Changes to a minibinder against Neisseria gonorrhoeae RnfH

The target is protein RnfH from Neisseria gonorrhoeae: MLEIEIVYGLPDRQVLKTMQLAEGTTVRTAALQSGLDGIFENLNLHSAPLGIFGKAVKDDTPLRDGDRIEVYRPLLIDPKEARRKRVQNQEE

The starting minibinder is: SSIEYYRYEFDGTEYELNIIVRNGRYYPAIFKVRPEGYVVPFRLLEPADSVEEALNAMKEVIEQ

Folding the sequences together gives this model.
Amino acid sequence: MLEIEIVYGLPDRQVLKTMQLAEGTTVRTAALQSGLDGIFENLNLHSAPLGIFGKAVKDDTPLRDGDRIEVYRPLLIDPKEARRKRVQNQEE
Amino acid sequence: SSIEYYRYEFDGTEYELNIIVRNGRYYPAIFKVRPEGYVVPFRLLEPADSVEEALNAMKEVIEQ
Repeated sequence: MLEIEIVYGLPDRQVLKTMQLAEGTTVRTAALQSGLDGIFENLNLHSAPLGIFGKAVKDDTPLRDGDRIEVYRPLLIDPKEARRKRVQNQEE
Repeated sequence: SSIEYYRYEFDGTEYELNIIVRNGRYYPAIFKVRPEGYVVPFRLLEPADSVEEALNAMKEVIEQ
């Protein structure tokens, strides 16, 4: 059995789940079995891009014991009101 | 409630900083920006009493 972590979040809620999965389980299969789409109603686990330790991976990537799957979401910017504020180094 | 959005870069990594404003409290959340323009969770912080306090707390976590 593999021990796998999966993470996803919105500004008001971040979830990390631990899963026990069969050897040979792929990253997409693991995401679909995670139940995250029951927690996050706008999350489509069939299509969300996936990564492992900061690198995007193909759906059919086999998992290794101890992997952390990252479920990607787009930046939360309203295109009609897109004002990007950059925070500078503080001096005050 | 409302959400404030900020971008912050430190040591070559870019972050999305979010502050949920609700009932006079400021709920900070930090996400890392991945090279493809997606984000993943990094840290939720305790609520603060102002935007400035929330931003400072998030910067301290990122820089430490």

All structures and effects on binding described here are computed predictions, not laboratory measurements.

1. The first candidate carries K59->Y in the binder's helix, where the lysine rests against target Q90. The score is essentially unchanged, so the starting sequence remains the working design. The tyrosine lies against target R86 instead, apparently trading one contact for another of similar worth.

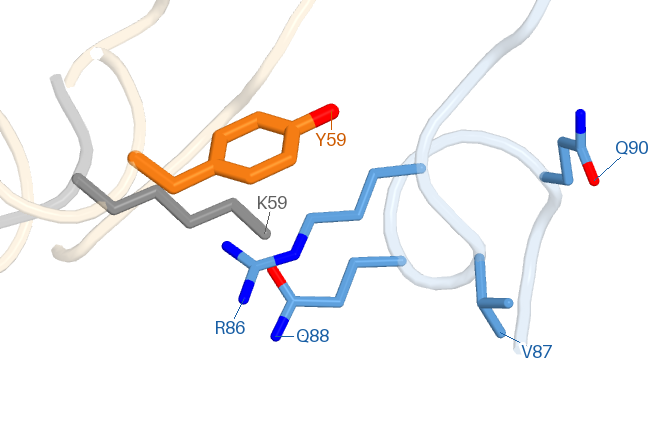
K59->Y with target R86, V87, Q88 and Q90, showing the old side chain in gray, the new one in orange and target residues in blue. These views use one predicted model apiece and draw its polar contacts as dashes; the text follows the consensus of the predictions, so the two can differ.

2. V39->A shortens a strand 4 valine that touches target R73 and L75 and shares a backbone hydrogen bond with R73. This candidate is superior by the score and becomes the working design. Alanine keeps both interactions with R73, while position 39 and binder R7 both lose touch with L75. A smaller side chain may let the two backbones settle together more comfortably.

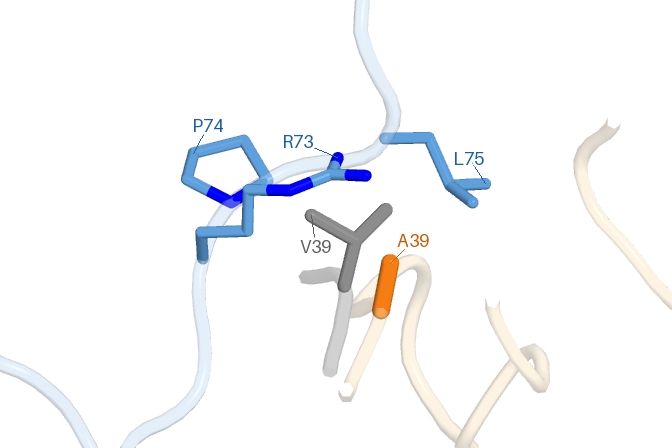
V39->A with target R73, P74 and L75.

3. At the same position, A39->R puts a long, charged side chain in place of the alanine lying against target R73. By the score it is far inferior, and alanine stays. No reliable bound arrangement is predicted, so there are no contacts to read. Crowding of the paired backbones and repulsion from R73 are plausible causes.

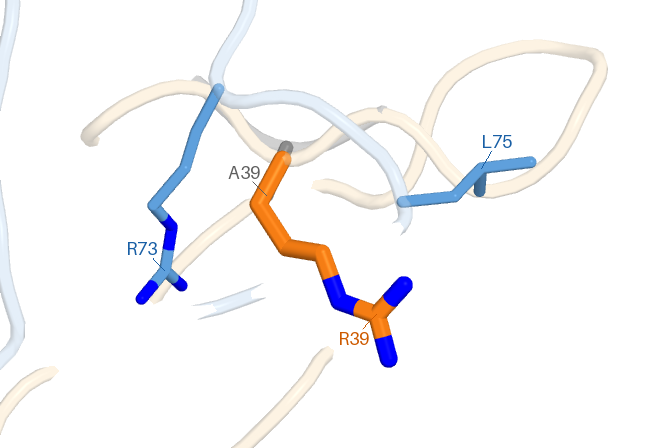
A39->R with target R73 and L75.

4. On strand 2, I20->V trims an isoleucine that meets target P11 and D12. The result is about level with the working design, which keeps I20. Valine reaches the same two residues, suggesting that the extra carbon adds little.

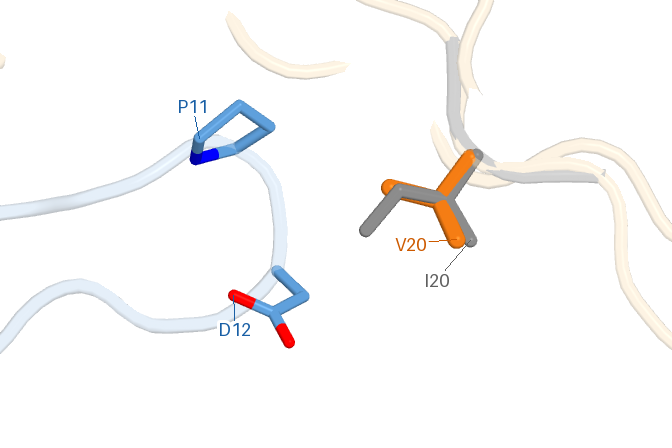
I20->V with target P11 and D12, the old binder superimposed on the new pose.

5. S1->Y enlarges the binder's first residue, which only grazes target E81. The candidate proves inferior by the score and is dropped. The tyrosine leans on target Q90 and makes a backbone hydrogen bond to E92, and its neighbors also gain contacts with the target's C-terminal stretch. These additions do not explain the decline.

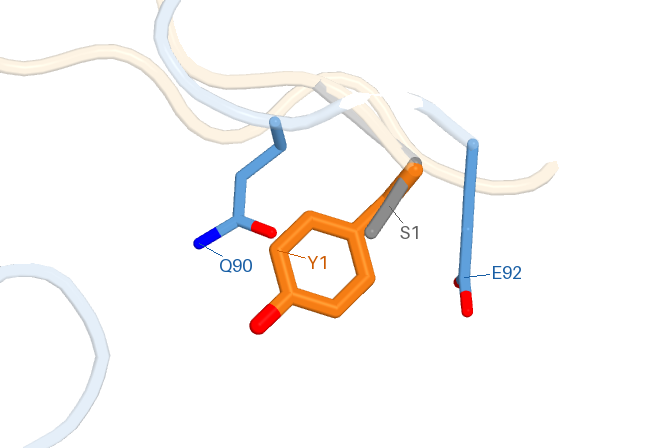
S1->Y with target Q90 and E92, the old binder superimposed on the new pose.

6. Y5->A removes an aromatic ring on strand 1 that sits against target L76. By the score this is far superior, and the change joins the working design. Alanine touches target L76 and I77 and forms a backbone hydrogen bond with K85, while binder S1 and I3 pair their backbones with target N89 and V87. Removing the ring probably makes room for this part of the target to lie closer along strand 1.

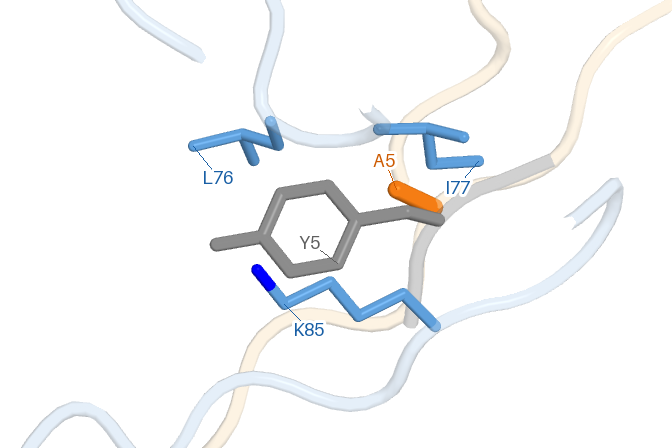
Y5->A with target L76, I77 and K85, the old binder superimposed on the new pose.

7. Next comes V33->W, at a strand 3 valine in contact with target L75. The score hardly moves, and valine is retained. Tryptophan keeps L75 and extends to target P79, but binder R7 loses its contacts with target I77 and P79, so the gain and loss may cancel.

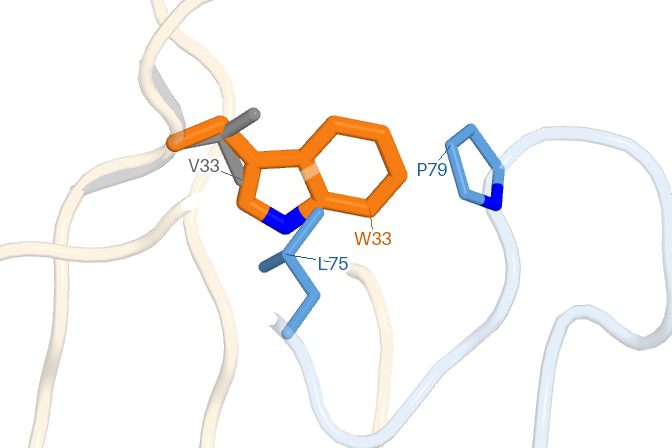
V33->W with target L75 and P79.

8. A5->E introduces an acid where alanine touches target L76 and I77 and pairs with the K85 backbone. It comes out far inferior by the score, so A5 remains. Glutamate keeps the K85 bond and gains a salt bridge with target R84, but it loses I77, and binder I3 shifts its pairing from target V87 to E81. Since tyrosine also fares much worse than alanine, this position seems to need a small side chain beside the target's hydrophobic pair.

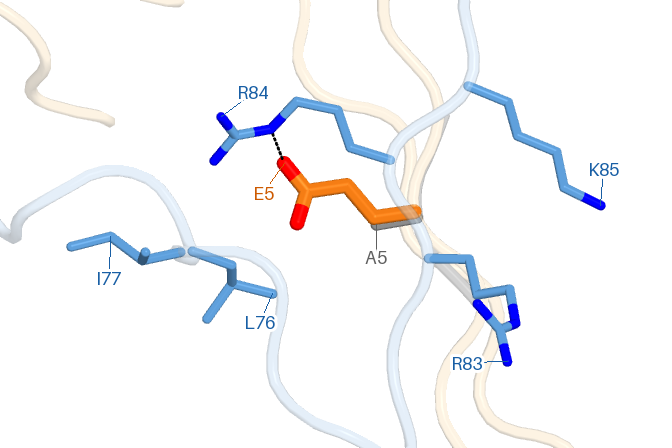
A5->E with target L76, I77, R83, R84 and K85.

9. Further along strand 1, R7->L replaces an arginine that contacts target I77, P79 and R83 and shares a backbone hydrogen bond with R83. The score rates this candidate superior, and it is carried forward. Leucine nestles against target I77, A82 and R86, and salt bridges appear from binder E4 to target K85 and from binder E14 to target R86. A neutral, hydrophobic residue likely suits this basic stretch better than another positive charge. The backbone bonds from binder S1, I3 and A5 disappear, so they seem dispensable.

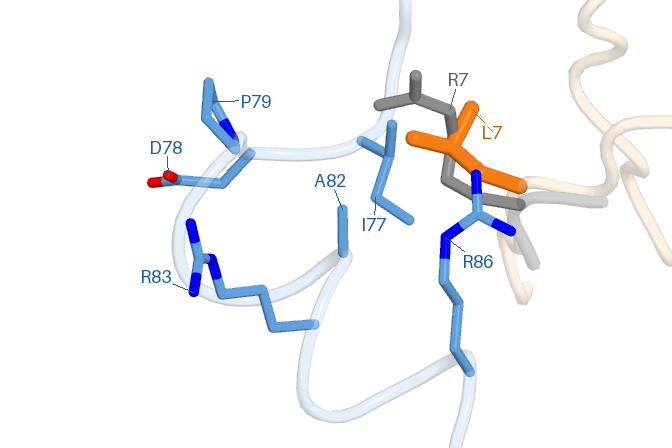
R7->L with target I77, P79, A82, R83 and R86.

10. V51->T adds a hydroxyl at a binder helix position that has no consistent contact with the target. It scores about the same and is not kept. Threonine finds no lasting partner either, which probably accounts for the indifference, although a few contacts shift elsewhere.

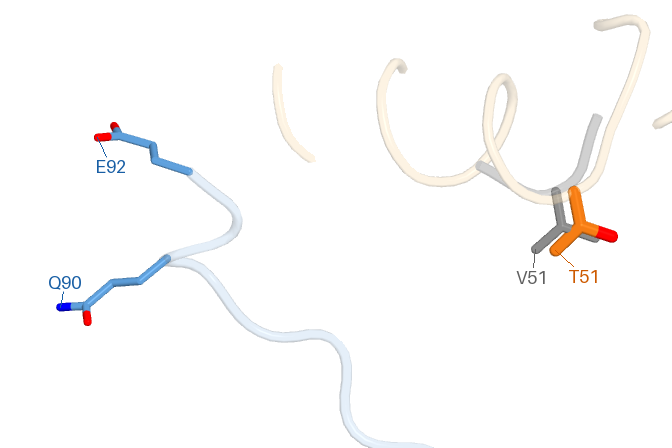
V51->T with target Q90 and E92.

11. F31->Q exchanges a strand 3 ring for an amide, at a position touching target G9, L10, P11, Q14 and R73. The candidate is far inferior by the score, and the working design holds on to F31. Of those partners glutamine retains only R73, and the backbone hydrogen bonds from binder I30 and R43 to target Q14 are lost too. The broad ring appears to bridge two segments of the target in a way that a flexible, polar chain cannot.

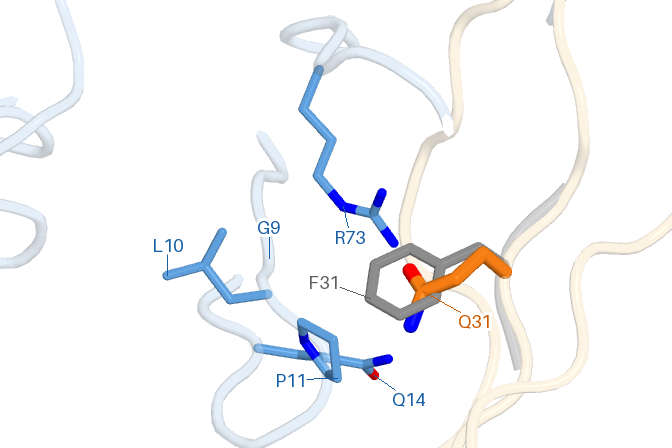
F31->Q with target G9, L10, P11, Q14 and R73.

12. With N18->A, strand 2 gives up an asparagine that touches target P11 and hydrogen bonds to R73. The score marks this as inferior, and the change is set aside. Alanine still meets P11 but has no side-chain group to bond with R73. That missing bond is the likely cost, perhaps along with a lost bond from binder E16 to the target I77 backbone.

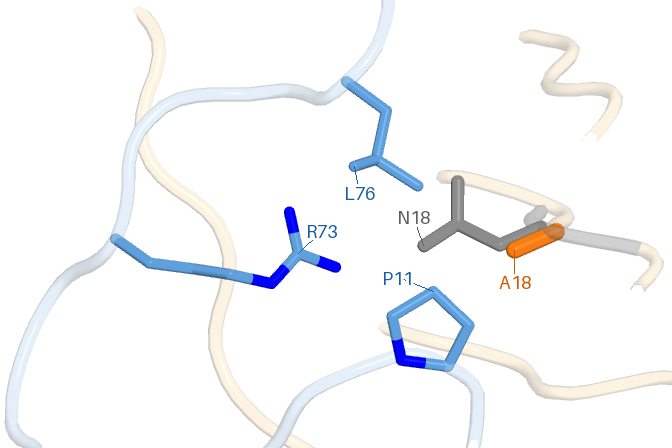
N18->A with target P11, R73 and L76.

13. A29->T places a branched side chain on strand 3, where alanine sits against target P11. This one is far inferior by the score, leaving A29 in place. Threonine keeps the contact and adds a hydrogen bond to the P11 backbone, yet binder N18 loses its bond to target R73, and binder L7 and E16 lose their hold on target I77. The extra bulk may push apart a closely fitted interface.

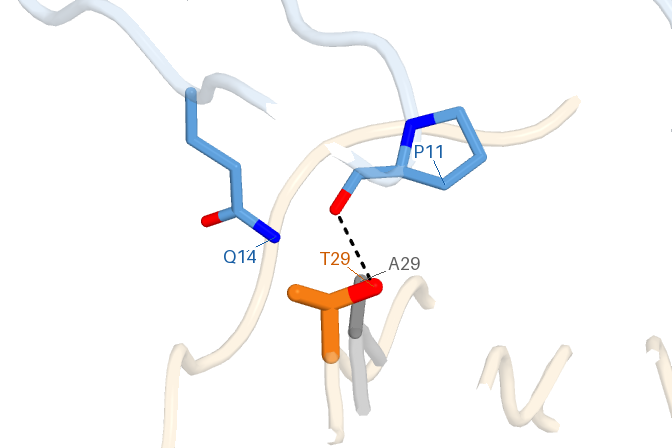
A29->T with target P11 and Q14.

14. On strand 4, Y38->W enlarges a ring that lies across target P49, Y72, R73 and P74. Neither superior nor inferior by the score, it leaves the working design as it is. Tryptophan covers the same residues, so either aromatic face seems adequate.

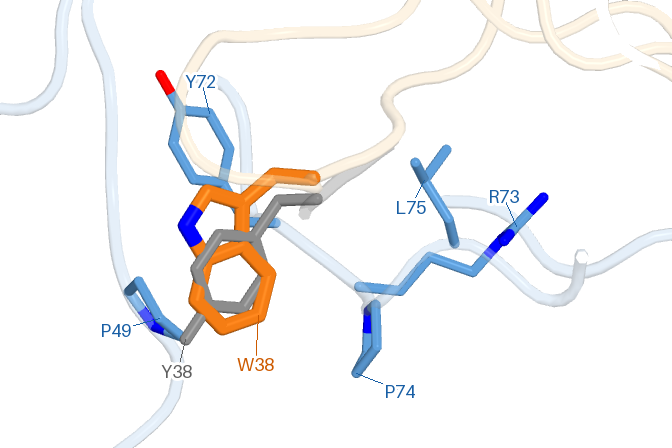
Y38->W with target P49, Y72, R73, P74 and L75.

15. E16->W replaces a strand 2 glutamate that forms a salt bridge with target R73, touches L75 and L76, and hydrogen bonds to the backbone of L76 and I77. The outcome is far inferior by the score, and glutamate stays. Tryptophan rests on R73 and L75 but makes none of those polar interactions. The carboxylate probably matters because it can both pair with the arginine and accept hydrogen bonds from the target loop, which an indole cannot do.

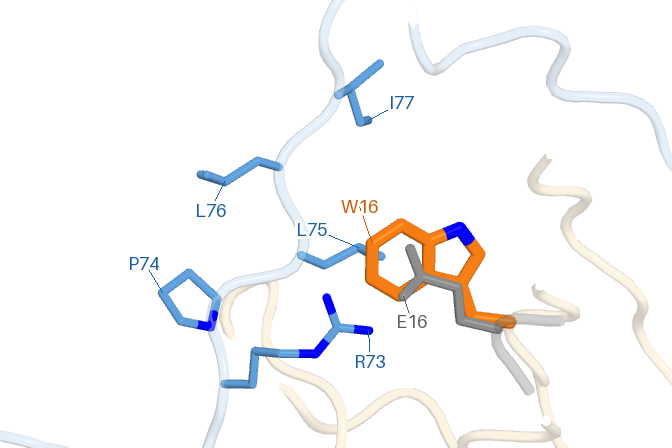
E16->W with target R73, P74, L75, L76 and I77.

The best design overall is candidate 9, which carries Y5->A/R7->L/V39->A. It is far superior to the start by the score, and its interface is predicted with confidence.

Its sequence is: SSIEAYLYEFDGTEYELNIIVRNGRYYPAIFKVRPEGYAVPFRLLEPADSVEEALNAMKEVIEQ

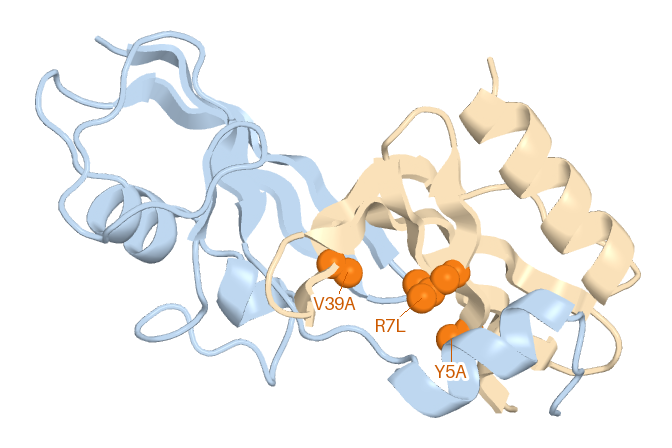
The whole final complex, with the target in pale blue, the binder in pale orange and the side chains that differ from the start as orange spheres.

The predictions favor a binder whose strands cover two patches of RnfH, one around P11 and Q14 and the other running from E70 to I77. At the center they prefer an aromatic ring at binder position 31 to span both patches, glutamate at 16 to engage target R73 and the loop backbone beyond it, and asparagine at 18 for a further bond to R73. Binder R34, V40 and P41 also contact the target in the model, but their preferences are untested.

Small size is favored at binder positions 5, 29 and 39, where alanine outscores every larger residue tried. At position 7, leucine is preferred to arginine beside target I77 and A82, with binder E4 and E14 meeting the nearby positive charges. There is more latitude at binder positions 20, 33, 38, 51 and 59, where the alternatives tried make little difference.

For predicted binding, the changes to avoid are adding bulk at the three alanines or the N-terminus, replacing the F31 ring with a polar chain, and stripping the polar groups from E16 or N18. A new salt bridge or hydrogen bond is not enough to win favor when neighboring contacts are displaced along with it.